Sequence edits in a nanobody against an endospore appendage protein

The target was an endospore appendages core domain-containing protein from Bacillaceae.

Target sequence: MSNEYEKYCPDLTTPPGCPDIFPRPPKPPRPPKKLKRPISDEICGNISQSCNGEPVEYWRSISIENLPSGTVSVVNKSDCTMIVNADLDGDGIADINLFIITENGQTKSATLDSISNLEIICEGDGAEKCTGTYCISLHYERFC

Starting nanobody, numbered sequentially along the chain like the target: EVQLVESGGGLVQAGGSLRLSCVASGIITDGQILAWYRQPPGNERDWVATIIGDHLNYADSVKGRFTVSRDNAKNTLYLQMNSLEPEDTATYYCWDHNRRIWGQGTLVTVSS

Structure prediction before any mutation:
């Protein structure tokens, strides 16, 4: 069934060979195209905490629809042991140990399929300062 | 709800040995970060030793004298304490970092 141009034919009937003169309803809007946009972020900061075994959180994902993948890199600039942990599923209940850095000046890194926070425990003489740096490279997608 | 229960504390002469146990009411796996802390009388709680998988870490004051270990089949964390000194007198606590739970402690007294 094809429509002919209606401008040549009056309204009462549509003669053979004339366009359909009834106005067509507007086309429904196309559904919006769902696009994913890749985003890369890099976050770096200083580590400063006591070597008393108390965990300190340095980064957390908030309101990201899917958890990012990424690489965590930590430098220990102290004589304390750094235990570097992450929450991989966003539930906040259990941390996974990424690595342990026992030596002053040593760098360790891990690449993860998903990450929701970075948390560091320092152990040693409780009067010592646990110092260093961290960098996190994140990759995720966001709908437009 | 998981609980930790320490045992094996007591009175020992300087130079002696004790073995502490910490029994968990839940499953202990290699992925858990388990530790021993101690609180000397009138002082703050001090870190003693940590075990994560095959990694063992000790406070300088106990290196060479104390050994941490675990038996996952028995859900138990151990602290073997040798060459005890009066300065080792404290209440010893086990800690499960993943669950954020402490045991109730076991008192160790080292007499001179």
């Amino acid at each position: 069934m094809s429509n002919e141009y209606e401008k040549y034919c009056p309204d009462l009937t549509t003669p053979p060979g004339c366009p359909d003169i009834f106005p067509r309803p507007p086309k429904p809007p196309r559904p919006p195209k769902k696009l994913k946009r890749p985003i890369s972020d890099e976050i770096c900061g200083n580590i400063s905490q006591s070597c008393n075994g108390e965990p300190v959180e340095y980064w957390r994902s908030i309101s990201i629809e899917n958890l990012p993948s990424g690489t965590v890199s930590v430098v220990n600039k102290s004589d304390c042991t750094m235990i570097v942990n992450a929450d991989l599923d966003g539930d906040g209940i259990a941390d996974i140990n990424l690595f342990i850095i026992t030596e002053n000046g040593q760098t360790k890194s891990a690449t993860l399929d998903s990450i929701s926070n970075l948390e560091i425990i320092c152990e040693g003489d409780g009067a010592e300062k646990c110092t260093g740096t961290y960098c996190i490279s994140l990759h995720y997608e966001r709908f437009c | 709800e998981v609980q930790l229960v320490e045992s094996g504390g007591g009175l020992v002469q300087a130079g002696g040995s004790l073995r502490l146990s910490c029994v968990a009411s839940g499953i202990i796996t290699d992925g858990q970060i388990l530790a021993w802390y101690r609180q000397p009388p009138g002082n703050e709680r001090d870190w003693v030793a940590t075990i994560i998988g095959d990694h063992l870490n000790y406070a300088d004051s106990v290196k060479g004298r104390f050994t941490v270990s675990r038996d996952n089949a028995k859900n138990t964390l151990y602290l073997q304490m040798n060459s005890l000194e009066p300065e080792d007198t404290a209440t010893y606590y086990c800690w499960d970092h993943n669950r954020r739970i402490w045991g109730q402690g076991t008192l160790v007294t080292v007499s001179s």

All structures and binding effects described here were computed, and none was measured.

1. The first trial combined I52F in the binder's CDR2 with R100S in CDR3. I52 had rested against target I83, N97 and I100, while R100 had formed salt bridges with target D95 and E119. With these edits, predicted affinity fell relative to the starting design, which remained the parent. The variant could not be placed reliably, and the effects of added bulk and lost charge were inseparable.

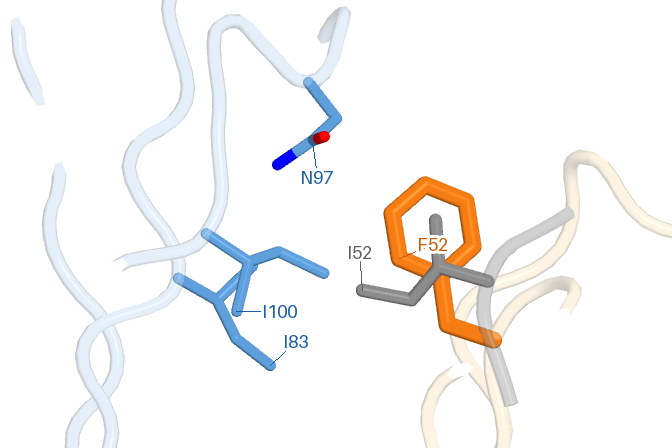
Binder I52F with target I83, N97 and I100; in close-ups the old side chain is gray, the new one orange and the target's residues blue. These views use one predicted model apiece and draw its polar contacts as dashes; the discussion ignores those that don't recur across predictions.

2. H55E replaced a CDR2 histidine that lay against target I100. It left the binder's modelled hold looser than the parent's, with no dependable binding geometry. A carboxylate was probably a poor partner for the nonpolar isoleucine.

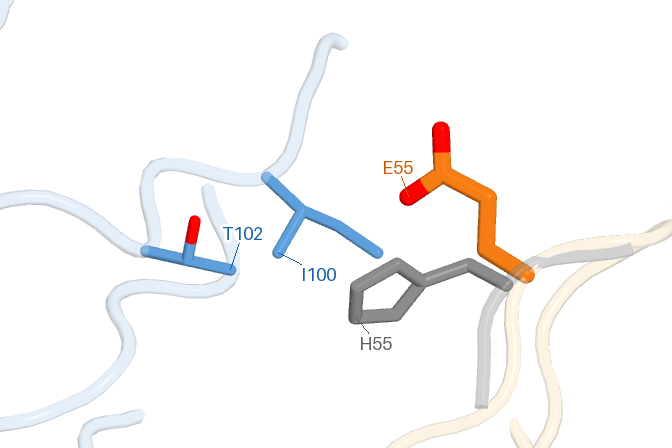
Binder H55E with target I100 and T102.

3. T50G removed a CDR2 side chain that both touched and hydrogen-bonded to target E123. The edit appeared strongly detrimental to predicted binding. No reliable complex emerged, plausibly because glycine supplied neither interaction and made the backbone more flexible.

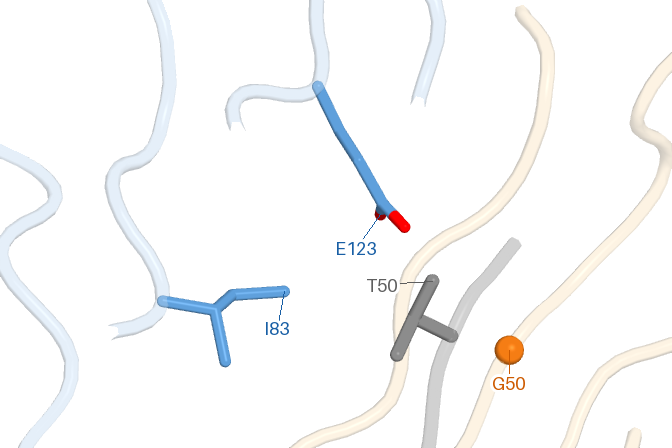
Binder T50G with target I83 and E123.

4. T50M put a longer, nonpolar side chain at the same contact with target E123. Predicted affinity fell, though less than with glycine, and the binder's placement was uncertain. Methionine may have kept some packing, but it had no hydroxyl for the glutamate.

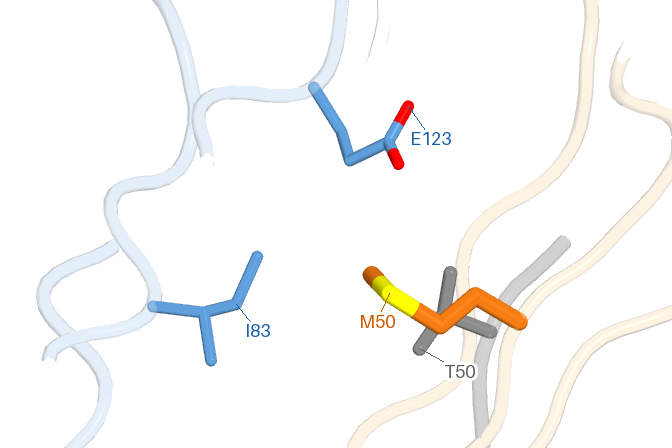
Binder T50M with target I83 and E123.

5. T50N offered target E123 an amide in place of the threonine hydroxyl. It left the modelled hold much looser, again without a trustworthy structure. Since asparagine can donate hydrogen bonds, the donor's position or the side chain's shape presumably mattered.

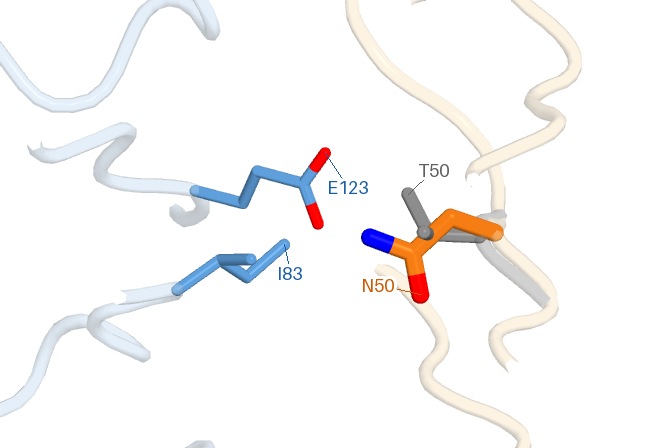
Binder T50N, overlaid on the parent's pose, with target I83 and E123.

6. T50S kept the hydroxyl that had bonded to target E123 and removed only a methyl group. It appeared strongly detrimental in the predictions, which settled on no clear orientation. Threonine's branch may have both filled space and held the hydroxyl toward the glutamate.

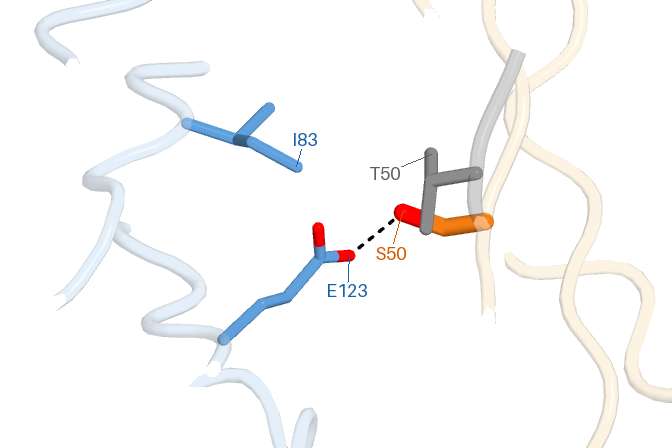
Binder T50S with target I83 and E123.

7. N98D and R100N were made together in CDR3, where N98 had hydrogen-bonded to the backbone of target D95 and R100 had paired with target D95 and E119. With both edits, predicted affinity fell sharply and the arrangement of the complex became uncertain. Adding a negative charge while removing a positive one probably suited this acidic patch badly.

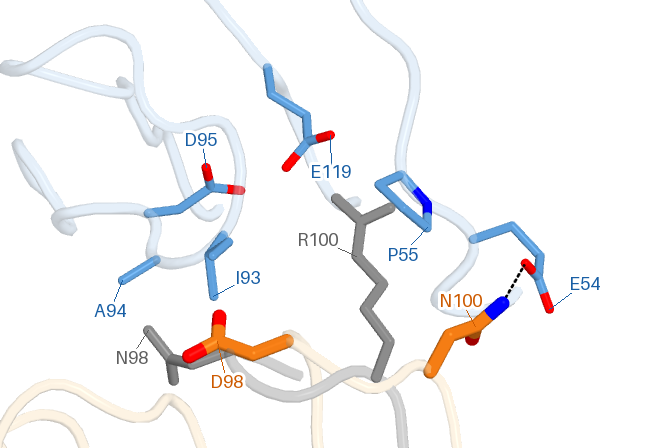
Binder N98D and R100N with target E54, P55, I93, A94, D95 and E119.

8. H97F changed a CDR3 histidine that sat against target P55 and I121. It left the computed hold far looser and yielded no reliable structure. With target N85, D95 and E119 nearby, a ring unable to form hydrogen bonds may have been too nonpolar.

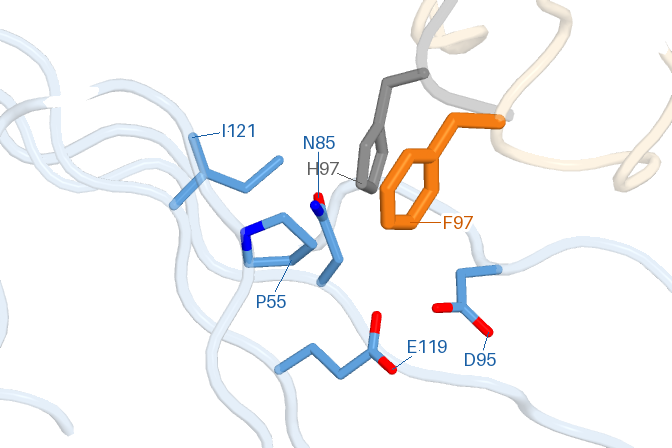
Binder H97F with target P55, N85, D95, E119 and I121.

9. T50G and N98G removed the side chains of two binder residues, bonded respectively to target E123 and the backbone of target D95. The pair appeared strongly detrimental to modelled binding, and no placement was convincing. T50G alone had caused a large loss, so little could be inferred about N98G.

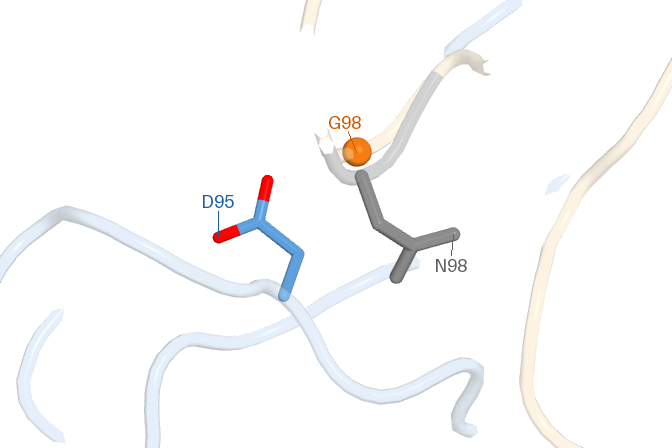
Binder N98G, overlaid on the parent's pose, with target D95.

10. I33Q replaced a CDR1 isoleucine that only grazed target I83, N85 and N97. With this edit, predicted affinity rose, and the variant became the parent. Q33 hydrogen-bonded to target N85, suggesting that a longer, polar side chain turned a marginal contact into a specific one.

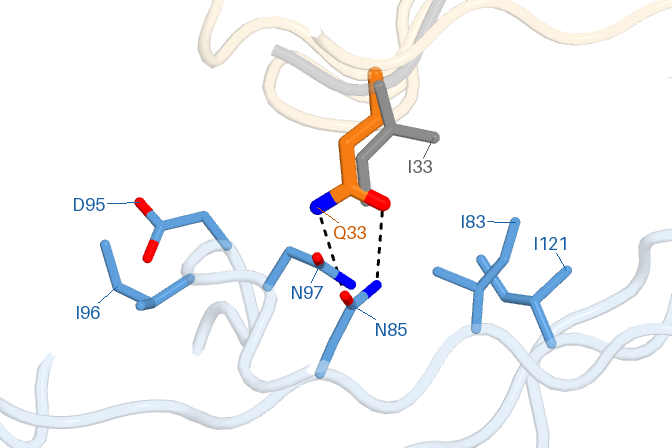
Binder I33Q with target I83, N85, D95, I96, N97 and I121.

11. Q33L and H55I placed aliphatic side chains where the binder had bonded to target N85 and touched target I100, respectively. They left the predicted hold much looser than the new parent's, and the complex was poorly defined. Leucine could not keep the bond to N85, but losing the ring at position 55 may also have contributed.

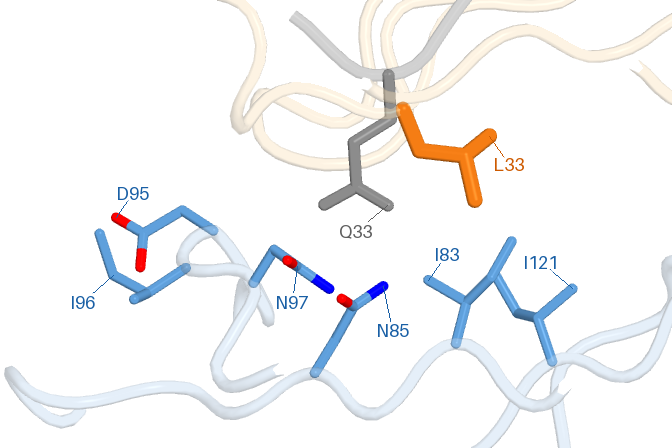
Binder Q33L with target I83, N85, D95, I96, N97 and I121.

12. H55F exchanged the histidine beside target I100 for a larger, nonpolar ring. It appeared beneficial to predicted binding and was carried forward. F55 contacted target T81 and T102 as well as I100. This broader packing probably outweighed the loss of a hydrogen bond from binder framework Y37 to the backbone of target G53.

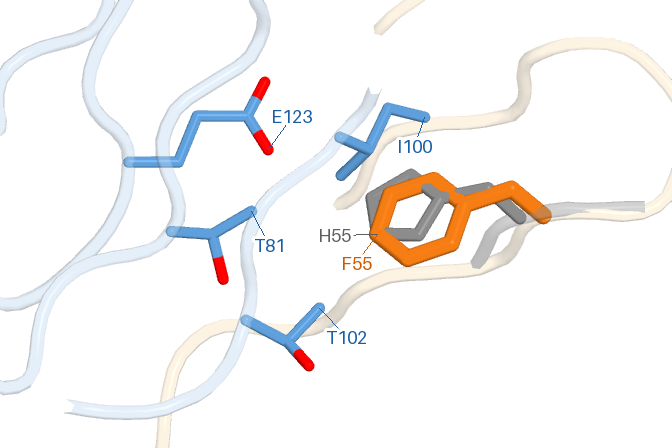
Binder H55F with target T81, I100, T102 and E123.

13. R100N, this time alone, removed an arginine that in this parent formed a salt bridge with target E119. Predicted affinity stayed about where it was, and the edit was not kept. Binder N100 made no persistent contact, and binder H97 lost touch with target P55. However, binder W95 met P55 and Y37 regained its bond to target G53, perhaps compensating. This pointed toward N98D as the greater problem in trial 7, although the parents differed.

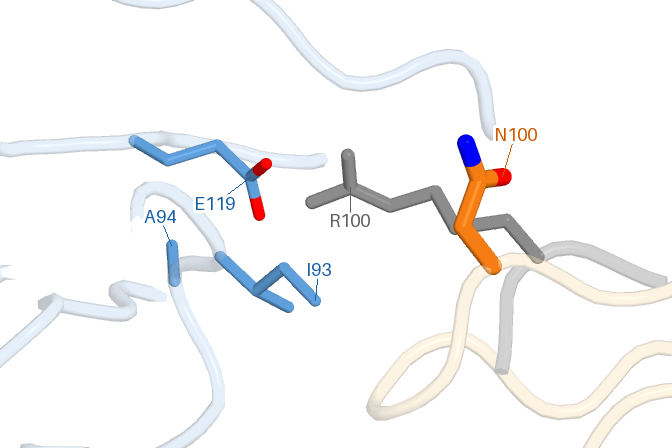
Binder R100N with target I93, A94 and E119.

14. F55V and N57H altered two CDR2 residues: F55 had covered target T81, I100 and T102, and N57 had hydrogen-bonded to target T81 and E123. The edits left the modelled hold far looser. V55 made no lasting contact, H57 leaned on target I100 without either hydrogen bond, and binder Y37 touched target N52. The lost packing, the lost bonds or both could have been responsible.

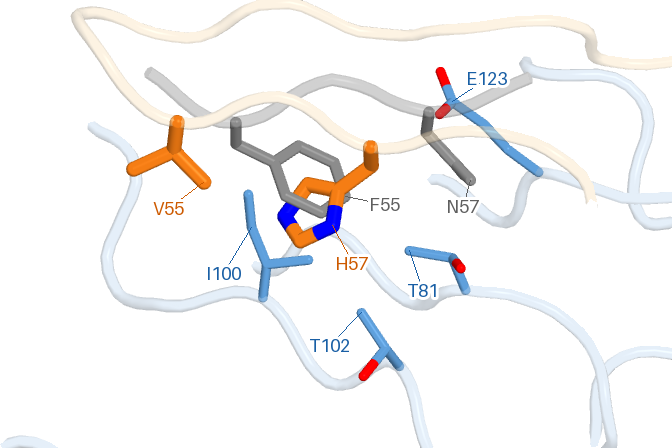
Binder N57H and F55V with target T81, I100, T102 and E123.

15. L56T in CDR2 was combined with H97Y in CDR3. L56 had no regular target contact, whereas H97 touched target P55 and I121 and hydrogen-bonded to target E119. The pair appeared beneficial to predicted binding, and both edits entered the parent. T56 also stayed clear of the target. Y97 kept the histidine's contacts and added packing and hydrogen bonds with target N85 and D95. Elsewhere, binder Y37 bonded to target G53 again, and binder W47 lost contact with target G124. The new bonds and the earlier H97F result suggested a role for the tyrosine hydroxyl, though neither edit was tested alone.

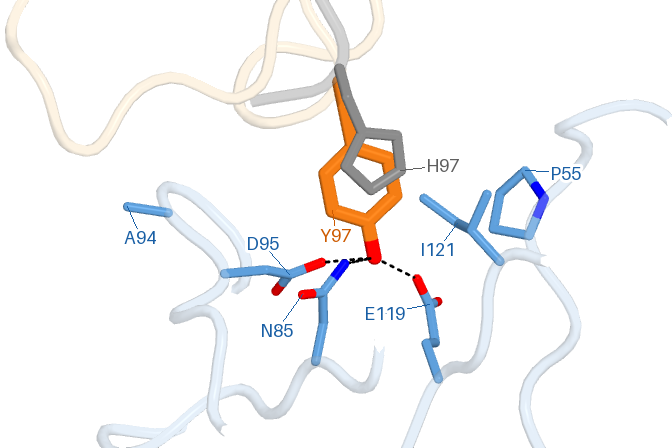
Binder H97Y with target P55, N85, A94, D95, E119 and I121.

16. N98S shortened the binder residue that hydrogen-bonded to the backbone of target D95. With this edit, predicted affinity fell. S98 merely brushed target I93 and D95, and although binder W47 regained target G124, hydrogen bonds from binder Y37, N57 and Y97 to target G53, E123 and D95, respectively, disappeared. Serine was probably too short to anchor the loop.

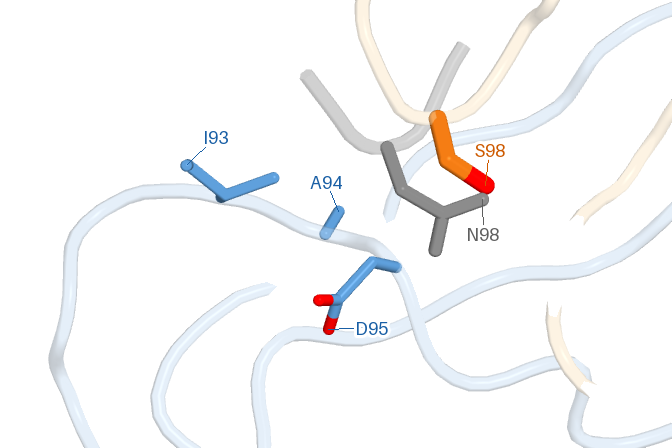
Binder N98S with target I93, A94 and D95.

17. F55Y added a hydroxyl to the binder ring that now lay against target I100 and T102. It left the computed hold much looser. Y55 touched the same two residues, while binder Y37 and N57 lost their bonds to target G53 and E123. The hydroxyl may have shifted the binder, but the contacts did not explain so large a loss.

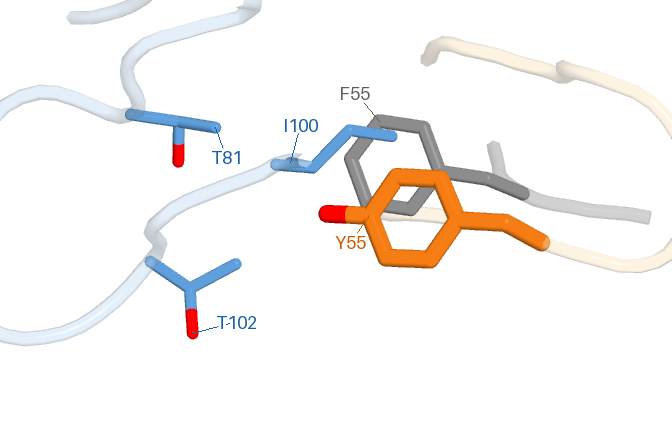
Binder F55Y with target T81, I100 and T102.

18. N98W put a bulky ring in place of the asparagine bonded to the backbone of target D95. It appeared detrimental to predicted binding. W98 spread over target N85, A94, D95, I96 and N97, and binder F55 reached target T81. Yet the backbone bond was gone, and binder Y97 lost its bonds to N85 and D95 and its packing against D95. The added surface apparently did not repay the disrupted polar network.

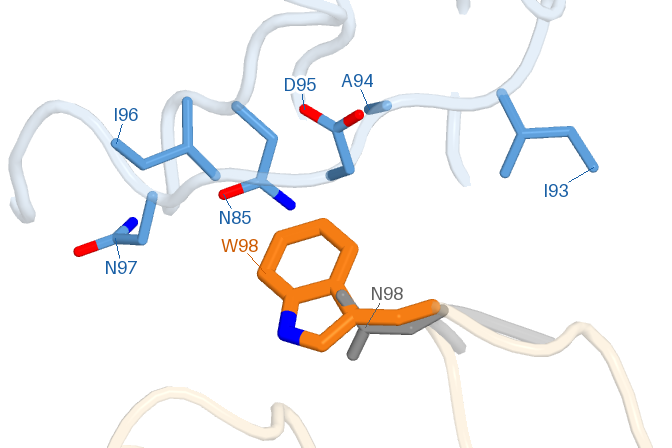
Binder N98W with target N85, I93, A94, D95, I96 and N97.

The best design came from trial 15 and carried I33Q, H55F, L56T and H97Y. It was predicted to bind far better than the starting nanobody, through a confidently modelled interface.

Final sequence: EVQLVESGGGLVQAGGSLRLSCVASGIITDGQQLAWYRQPPGNERDWVATIIGDFTNYADSVKGRFTVSRDNAKNTLYLQMNSLEPEDTATYYCWDYNRRIWGQGTLVTVSS

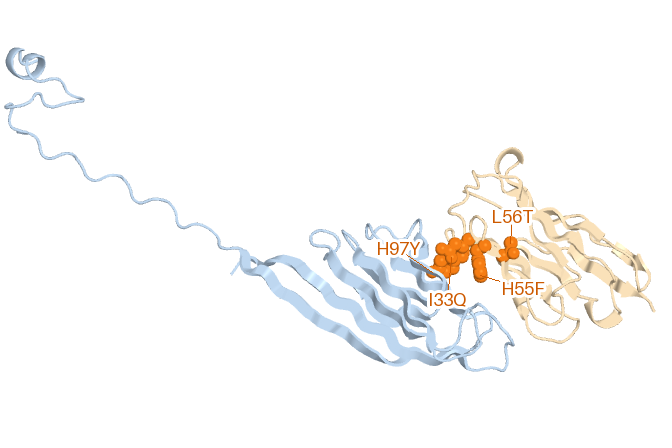
The final complex, with the target pale blue, the binder pale orange and side chains differing from the start shown as orange spheres.

Against this target, the predictions favored precisely placed hydrogen bonds with close packing beside them. Target E123 was held by binder W47, T50 and N57, the last also bonding to target T81, and none of the four replacements for T50 was tolerated. Binder position 55 did best with phenylalanine against target I100 and T102, while binder I52 covered target I83. Around target N85, D95 and E119, the predictions favored glutamine at binder position 33, a hydrogen-bonding ring such as tyrosine at 97, also resting on target P55 and I121, and asparagine at 98. Binder R100 supplied salt bridges but seemed replaceable in the one parent where it was edited alone. The predictions argued against glutamate or tyrosine at 55, phenylalanine at 97, serine or tryptophan at 98 and, less certainly, added negative charge near target D95.